# Side-chain substitutions in a minibinder against an archaeal HTH arsR-type protein

The target is an HTH arsR-type domain-containing protein from Archaea.

Target sequence: MDNLLGQFTGNPEKEFHIRKLAKMEKTSPSTVSKYLKYLEKQGILKVRKLSNHLFYQANEGSDGFRRLKRRMVREAIEQSGILESLQREFNEPEAMILFGSAAKGEDRPQSDIDIALITATKKDIALSVLEKKLGRKLHLFQFSRKDIDDMKAGNRELLNTLVNGDILSGYWELFR

Starting binder sequence: MKEVELPKNSRKFLKRLAEKVPDEEKEIFDAVMKEFLENGSISEESKEKLRQGSKEHMRLALYELQKESRRQ

This is the structural model for those sequences.
């Protein structure tokens, strides 16, 4: 089942027949059928019956599917090694925050992954190395404590965005 | 009117934000960008338009423009 979930997250508009998925996963139709029924019951997939055949598709508007995408993106980030690279490059930022569409489970396969660093150390780095590790485009934002203080005065809406993000590493305090 | 030049990283950042702005808000985004490039700053009215944008990318644009205004 290694790539089955990725077929649905990568192709949310596509319908899949059980036999096609079983062939792609190199496993039995009965094994795939059990897993697809489970995912449908969890609200992650939806099913359509045409004659005697079942077709499965991402339940793209559902909370279940959005939660799946959030978990998969976070896992991909954690397994890629980019957090360790960012730790080294920025001398252990106070926090690393996932935000934007990926943090909400609303990203498209081609969407950038938006990461904010709360860091005293600002620098230009070659994102291509990190993007190769992740397999996705990155949009990296670097905020000092002064930047956070300035947001309190003039851009509280951005501050709310960061507060509602997923903390990938570290810890930061909005009020001190 | 001042001649305003954005640093390379700021230009790249704002270009990527522009790609993510919803179609219904692109006119606002473009007008605010033009104001900044002509004046080196943006009005309180333009700041409020960005703050009220439907997506975080409008607020990220506000952050970048306020930062660059301080450099002017």
């Amino acid at each position: 089942m290694d790539n089955l979930l990725g077929q649905f997250t990568g192709n949310p508009e596509k319908e899949f027949h059980i036999r096609k998925l079983a062939k792609m996963e190199k496993t039995s139709p009965s094994t795939v059928s059990k897993y697809l029924k489970y995912l449908e019951k969890q609200g992650i997939l939806k099913v359509r019956k045409l004659s005697n055949h079942l077709f499965y598709q991402a339940n793209e508007g559902s909370d279940g599917f959005r939660r799946l995408k959030r978990r998969m993106v976070r896992e991909a980030i954690e397994q890629s090694g980019i957090l360790e690279s960012l730790q080294r490059e920025f001398n252990e930022p106070e926090a690393m925050i996932l935000f934007g569409s990926a943090a909400k489970g609303e990203d498209r396969p081609q969407s950038d992954i938006d990461i904010a660093l709360i860091t005293a150390t600002k620098k230009d780095i070659a994102l291509s190395v990190l993007e190769k590790k992740l397999g996705r485009k990155l949009h990296l934002f670097q905020f000092s404590r002064k930047d956070i203080d300035d947001m309190k005065a003039g851009n509280r809406e951005l501050l709310n965005t960061l507060v509602n993000g997923d903390i990938l590493s570290g810890y930061w305090e909005l009020f001190r | 009117m001042k001649e305003v030049e954005l640093p390379k990283n700021s230009r790249k950042f704002l270009k990527r934000l522009a790609e993510k702005v919803p179609d219904e808000e692109k006119e606002i985004f473009d007008a605010v960008m033009k104001e900044f490039l002509e004046n080196g700053s943006i009005s309180e009215e333009s700041k409020e338009k960005l703050r009220q944008g439907s997506k975080e990318h409008m607020r990220l644009a506000l952050y970048e423009l306020q930062k660059e205004s301080r450099r002017q």

All structures here are computer models, and all effects on binding are predicted from them rather than measured.

## Helix 4 and its neighbors on helix 1

The first candidate carries N9R+H57W, on the binder's helices 1 and 4. The starting design cannot be placed reliably on the target, so neither original residue has assignable contacts. Computed binding goes up sharply, and this becomes the working design. W57 lies against target F99, G100 and D114, while R9 only grazes target D124. The broad indole may provide an anchor, although neither substitution is tested alone.

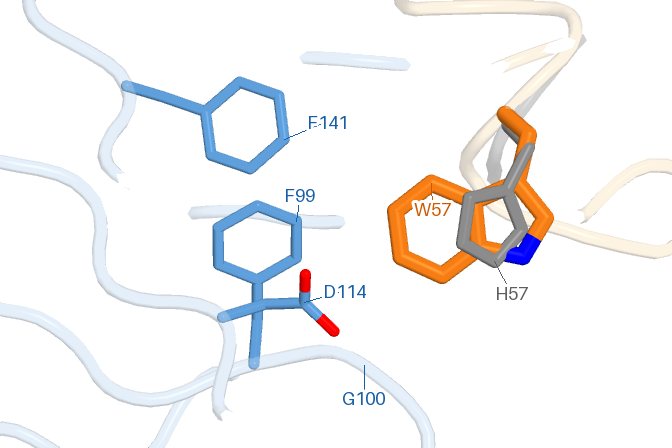
H57W near target F99, G100, D114 and F141, with the old side chain gray, the new one orange and target residues blue. Dashes in these pictures mark polar contacts in a single prediction; the text counts only contacts that most of the models share.

Next comes R59F+Y63H, both on helix 4. R59 rests on target E157 and L158 and hydrogen-bonds to T161 and, through its backbone, N155. Y63 sits among target F143, D147, M151 and L158, hydrogen-bonding to D147. The pair is predicted to impair binding severely, leaving no dependable model to show which change matters.

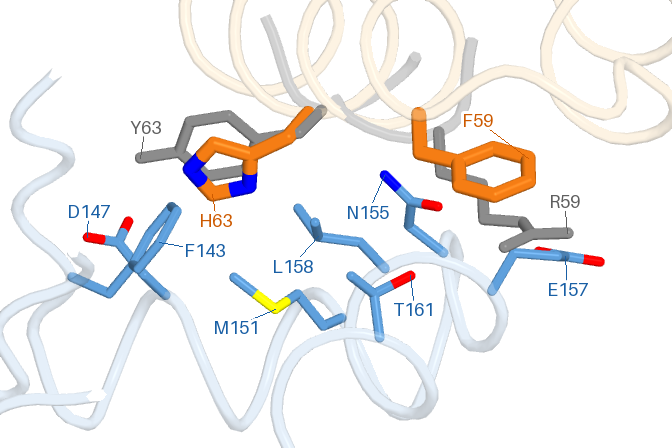
R59F+Y63H with target F143, D147, M151, E157 and L158.

R59F alone replaces the arginine beside target N155, E157, L158 and T161. It scores far below the working design. The ring keeps all those partners except T161, while on helix 1, binder R16 and K20 lose their salt bridges to target D112. The cost may therefore come partly from a shift in how the binder sits.

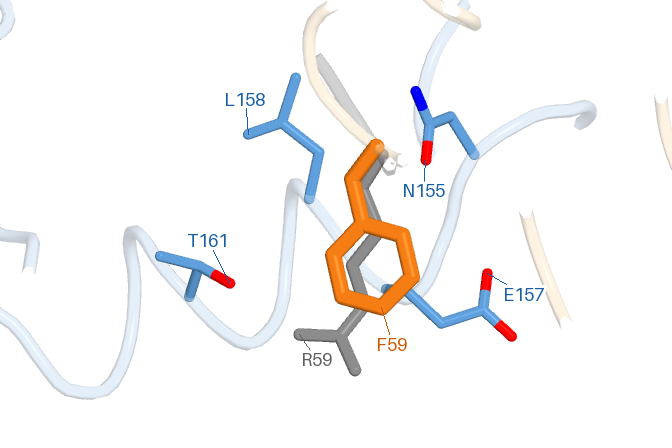
R59F beside target N155, E157, L158 and T161.

R16K+E56V alters helices 1 and 4. R16 forms a salt bridge with target D112, leans on H139 and hydrogen-bonds to the L138 backbone. E56 touches target F99 and T161, hydrogen-bonds to the G100 backbone and pairs with K104. The predicted effect is strongly negative, and the binder's placement becomes uncertain. Lysine offers fewer hydrogen bonds and valine has no charge, so either could contribute.

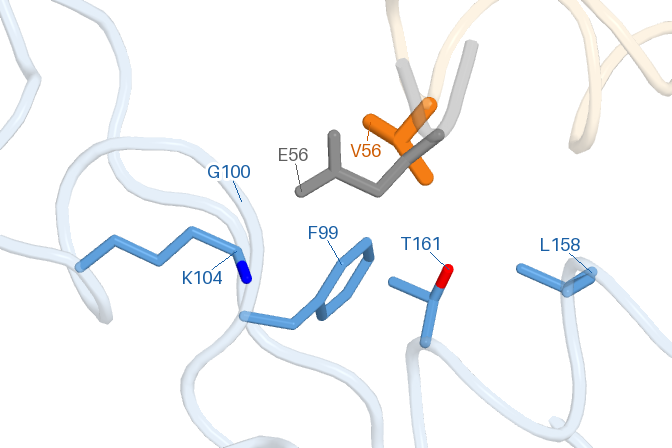
E56V near target F99, G100, K104 and T161.

R59F+R70K replaces two helix 4 arginines, the one over target E157 and L158 and another paired with target D150. This is computed to be highly unfavorable. F59 sits as before, the bridges to target D112 again disappear, and K70 only brushes D150. Weaker charge pairing at both sites is a plausible cause.

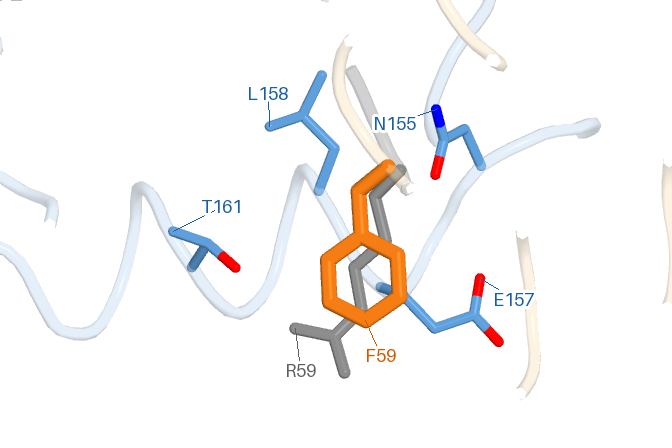
The R59F half of the pair, with target N155, E157, L158 and T161.

## Helix 1 and the target's acidic patch

K20R changes a helix 1 lysine that lies against target D112, forms salt bridges with D112 and D114, and hydrogen-bonds to H139. The substitution is predicted to improve binding and joins the working design. Arginine keeps the same partners, so no new contact explains the gain. Its flat guanidinium group may simply span the two carboxylates better.

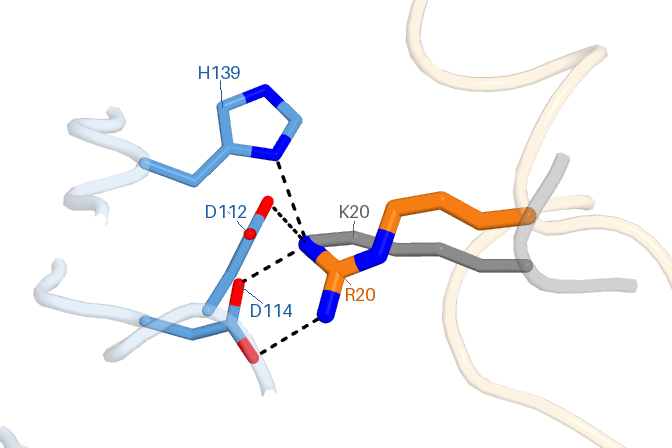
K20R facing target D112, D114 and H139.

In R20V+R51E, that arginine at target D112, D114 and H139 changes along with binder R51 on helix 3, which touches target E157 and hydrogen-bonds to the G154 backbone. Computed binding goes down steeply, and no trustworthy arrangement emerges. Both changes probably suit an acidic surface poorly, since one removes a positive charge and the other reverses one.

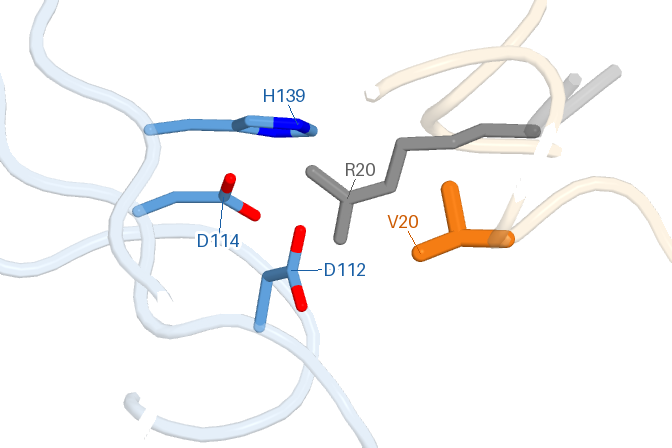
R20V with target D112, D114 and H139.

R16Q+R70K alters the binder's links to target D112, L138 and H139 at one site and D150 at the other. The candidate scores far below the working design. Q16 still touches target H139 and finds the L140 backbone, but neither it nor binder R20 bridges to D112, and K70 has no lasting partner. The lost charge pairs likely outweigh the new hydrogen bonds, including one from binder R59 to target T161.

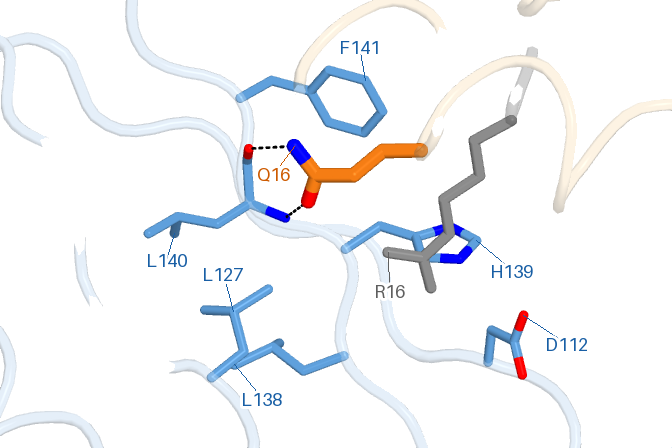
R16Q among target D112, L138, H139 and L140.

R20H puts histidine in place of the arginine spanning target D112, D114 and H139. A large negative effect is predicted, with no reliable binding geometry. Histidine is shorter than lysine or arginine and mostly neutral, so this position appears to need reach and positive charge.

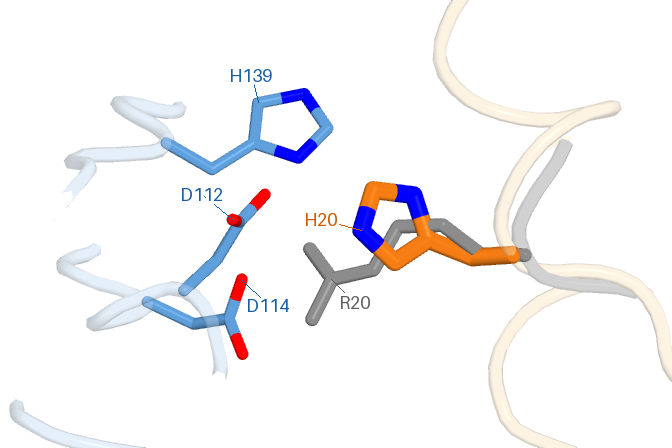
R20H laid onto the earlier design's pose, beside target D112, D114 and H139.

R16Q+K67S replaces the arginine at target D112, L138 and H139, together with a helix 4 lysine close to the like-charged target K122. The combination is computed to be very unfavorable, and its position on the target is unresolved. Any relief from repulsion may be too small to offset losing the arginine, though the two effects cannot be separated.

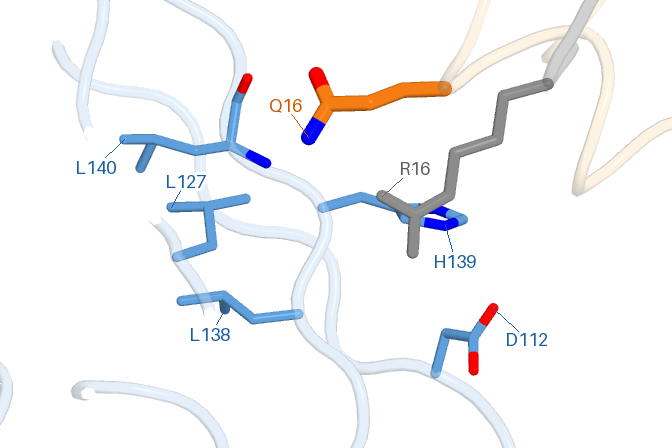
R16Q near target D112, L127, L138 and H139.

## The far end of helix 4

R70K, on its own, changes the arginine that both rests against target D150 and pairs with its charge. It is predicted to impair binding greatly. Lysine retains the salt bridge but loses the packing. Arginine's broader head may hold the aspartate more steadily, but so small a contact change hardly explains the size of the drop.

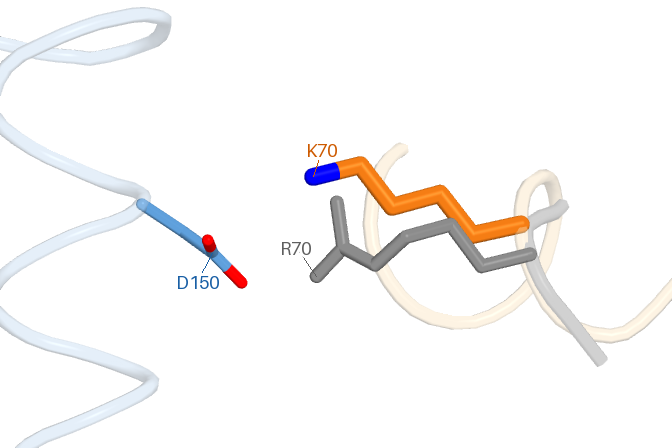
R70K opposite target D150.

Y63F removes the hydroxyl from a tyrosine that now hydrogen-bonds to target K122 and D147 and nestles against F143, D147, M151 and L158. Computed binding is essentially unchanged, and the working design keeps tyrosine. Phenylalanine preserves the packing without the hydrogen bonds, suggesting that the ring does most of the work.

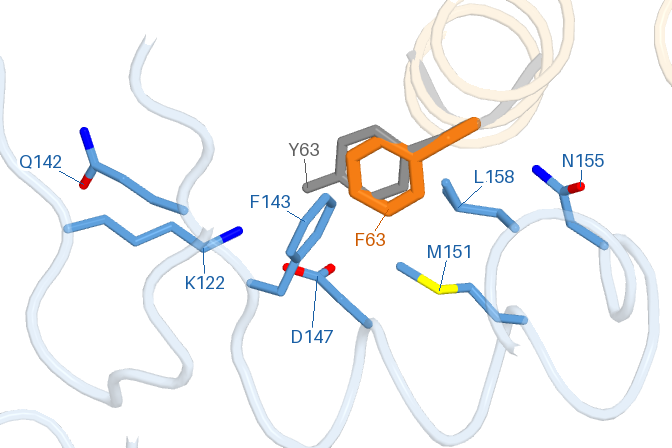
Y63F among target K122, F143, D147, M151 and L158.

## The surfaces around target H139 and L158

R16S shortens the binder side chain that reaches target D112, L138 and H139. This candidate scores below the working design. Serine makes no persistent contact, binder R20 loses target D112, and binder L60 comes away from target F143. R16 may thus help seat its neighbors as well as making its own contacts.

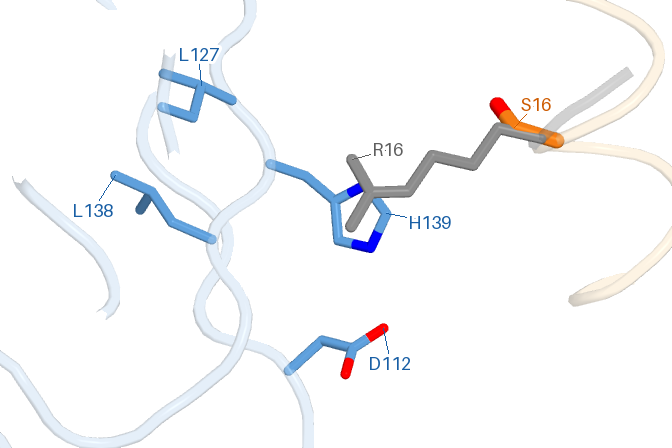
R16S with target D112, L127, L138 and H139.

R59F+Y63H returns, now in the design containing R20. Here R59 contacts target N155, E157 and L158, while Y63 has its hydrophobic patch and hydrogen bonds to target K122 and D147. The predicted effect is heavily negative. F59 keeps the local contacts, but H63 loses both hydrogen bonds and its contact with target M151. Binder R51, E56 and W57 also shed contacts. Since phenylalanine manages without those bonds, histidine's smaller, more polar ring is the likelier problem at 63, with R59F possibly adding to it.

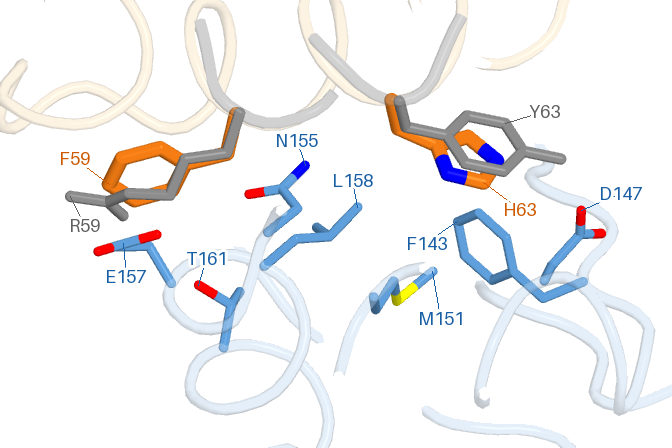
R59F+Y63H beside target F143, D147, M151, N155 and L158.

R59F+R70K is also revisited, changing the arginines at target E157 and L158 and at D150. Computed binding goes down by a wide margin. F59 holds its neighbors and K70 its salt bridge, but the packing against D150 goes, binder R20 leaves target D112, and binder R51 leaves target E157. Each substitution has been unfavorable alone, so both may contribute.

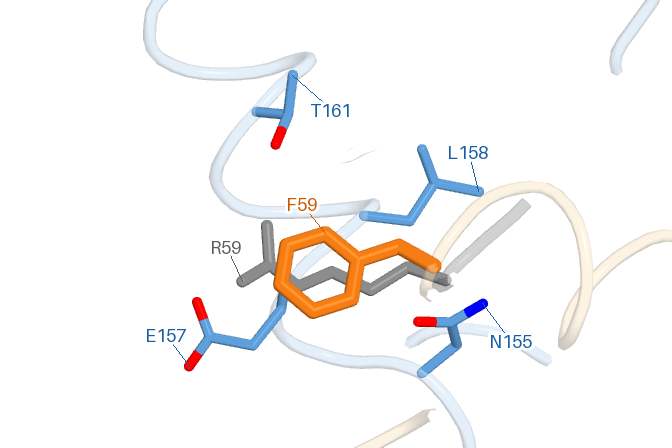
R59F against target N155, E157, L158 and T161.

R16L places a hydrophobic side chain where arginine meets target D112, L138 and H139. It is computed to be strongly unfavorable. Leucine retains only the H139 contact, and binder R20 no longer presses against target D112. As with serine, the missing charge and backbone hydrogen bond probably matter, though the contacts do not explain why leucine fares worse.

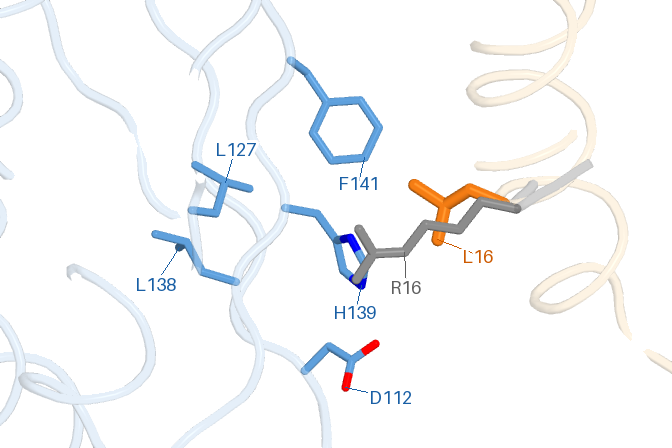
R16L near target D112, L138, H139 and F141.

K55G+R59F changes a binder loop lysine that has no stable target partner, along with the arginine at target N155, E157 and L158. The pair is predicted to improve binding, and both substitutions are kept. G55 makes no regular contact either, F59 keeps the arginine's partners, and binder W57 regains contact with target F99. A more flexible loop might let helix 4 accommodate phenylalanine without disturbing helix 1. K55G is never tested alone, however, so the gain belongs to the pair.

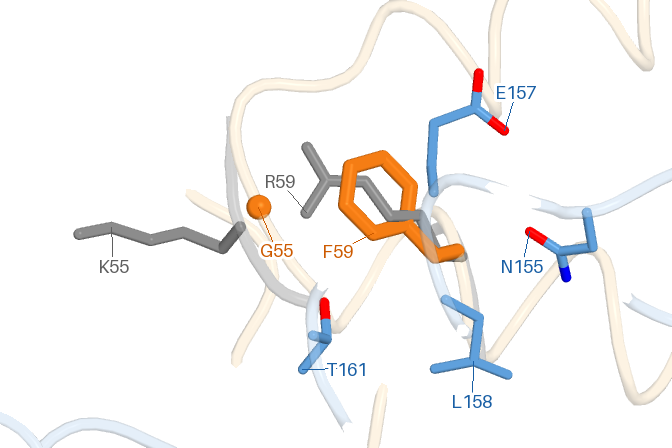
K55G+R59F with target N155, E157, L158 and T161.

## The interface as a whole

The best design carries N9R+K20R+K55G+H57W+R59F. It scores far above the start, and its interface is modelled with confidence.

Final binder sequence: MKEVELPKRSRKFLKRLAERVPDEEKEIFDAVMKEFLENGSISEESKEKLRQGSGEWMFLALYELQKESRRQ

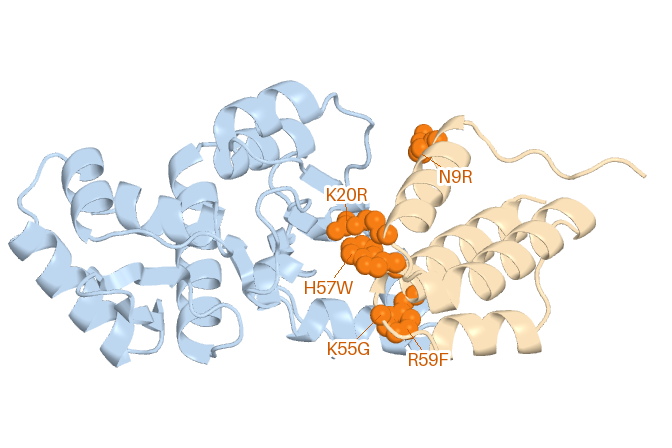
The final complex, with the target pale blue, the binder pale orange and side chains that differ from the start as orange spheres.

The predictions favor a hydrophobic center on binder helix 4. W57 and L60 cover target F99 and F141, while position 63 meets target F143, M151 and L158, where tyrosine and phenylalanine serve about equally. Binder F13 adds a contact with target F141 from helix 1.

Around that center, they favor arginines facing the target's acids: R16 at D112, R20 at D112 and D114, and R70 at D150, each supported by single substitutions. Binder R9, R51 and E56 meet target D124, E157 and K104, respectively, but their individual importance is untested.

The models argue against short or neutral side chains at binder positions 16 and 20, lysine at 70 and, less certainly, histidine at 63. They favor phenylalanine at 59 only when it comes with glycine at 55.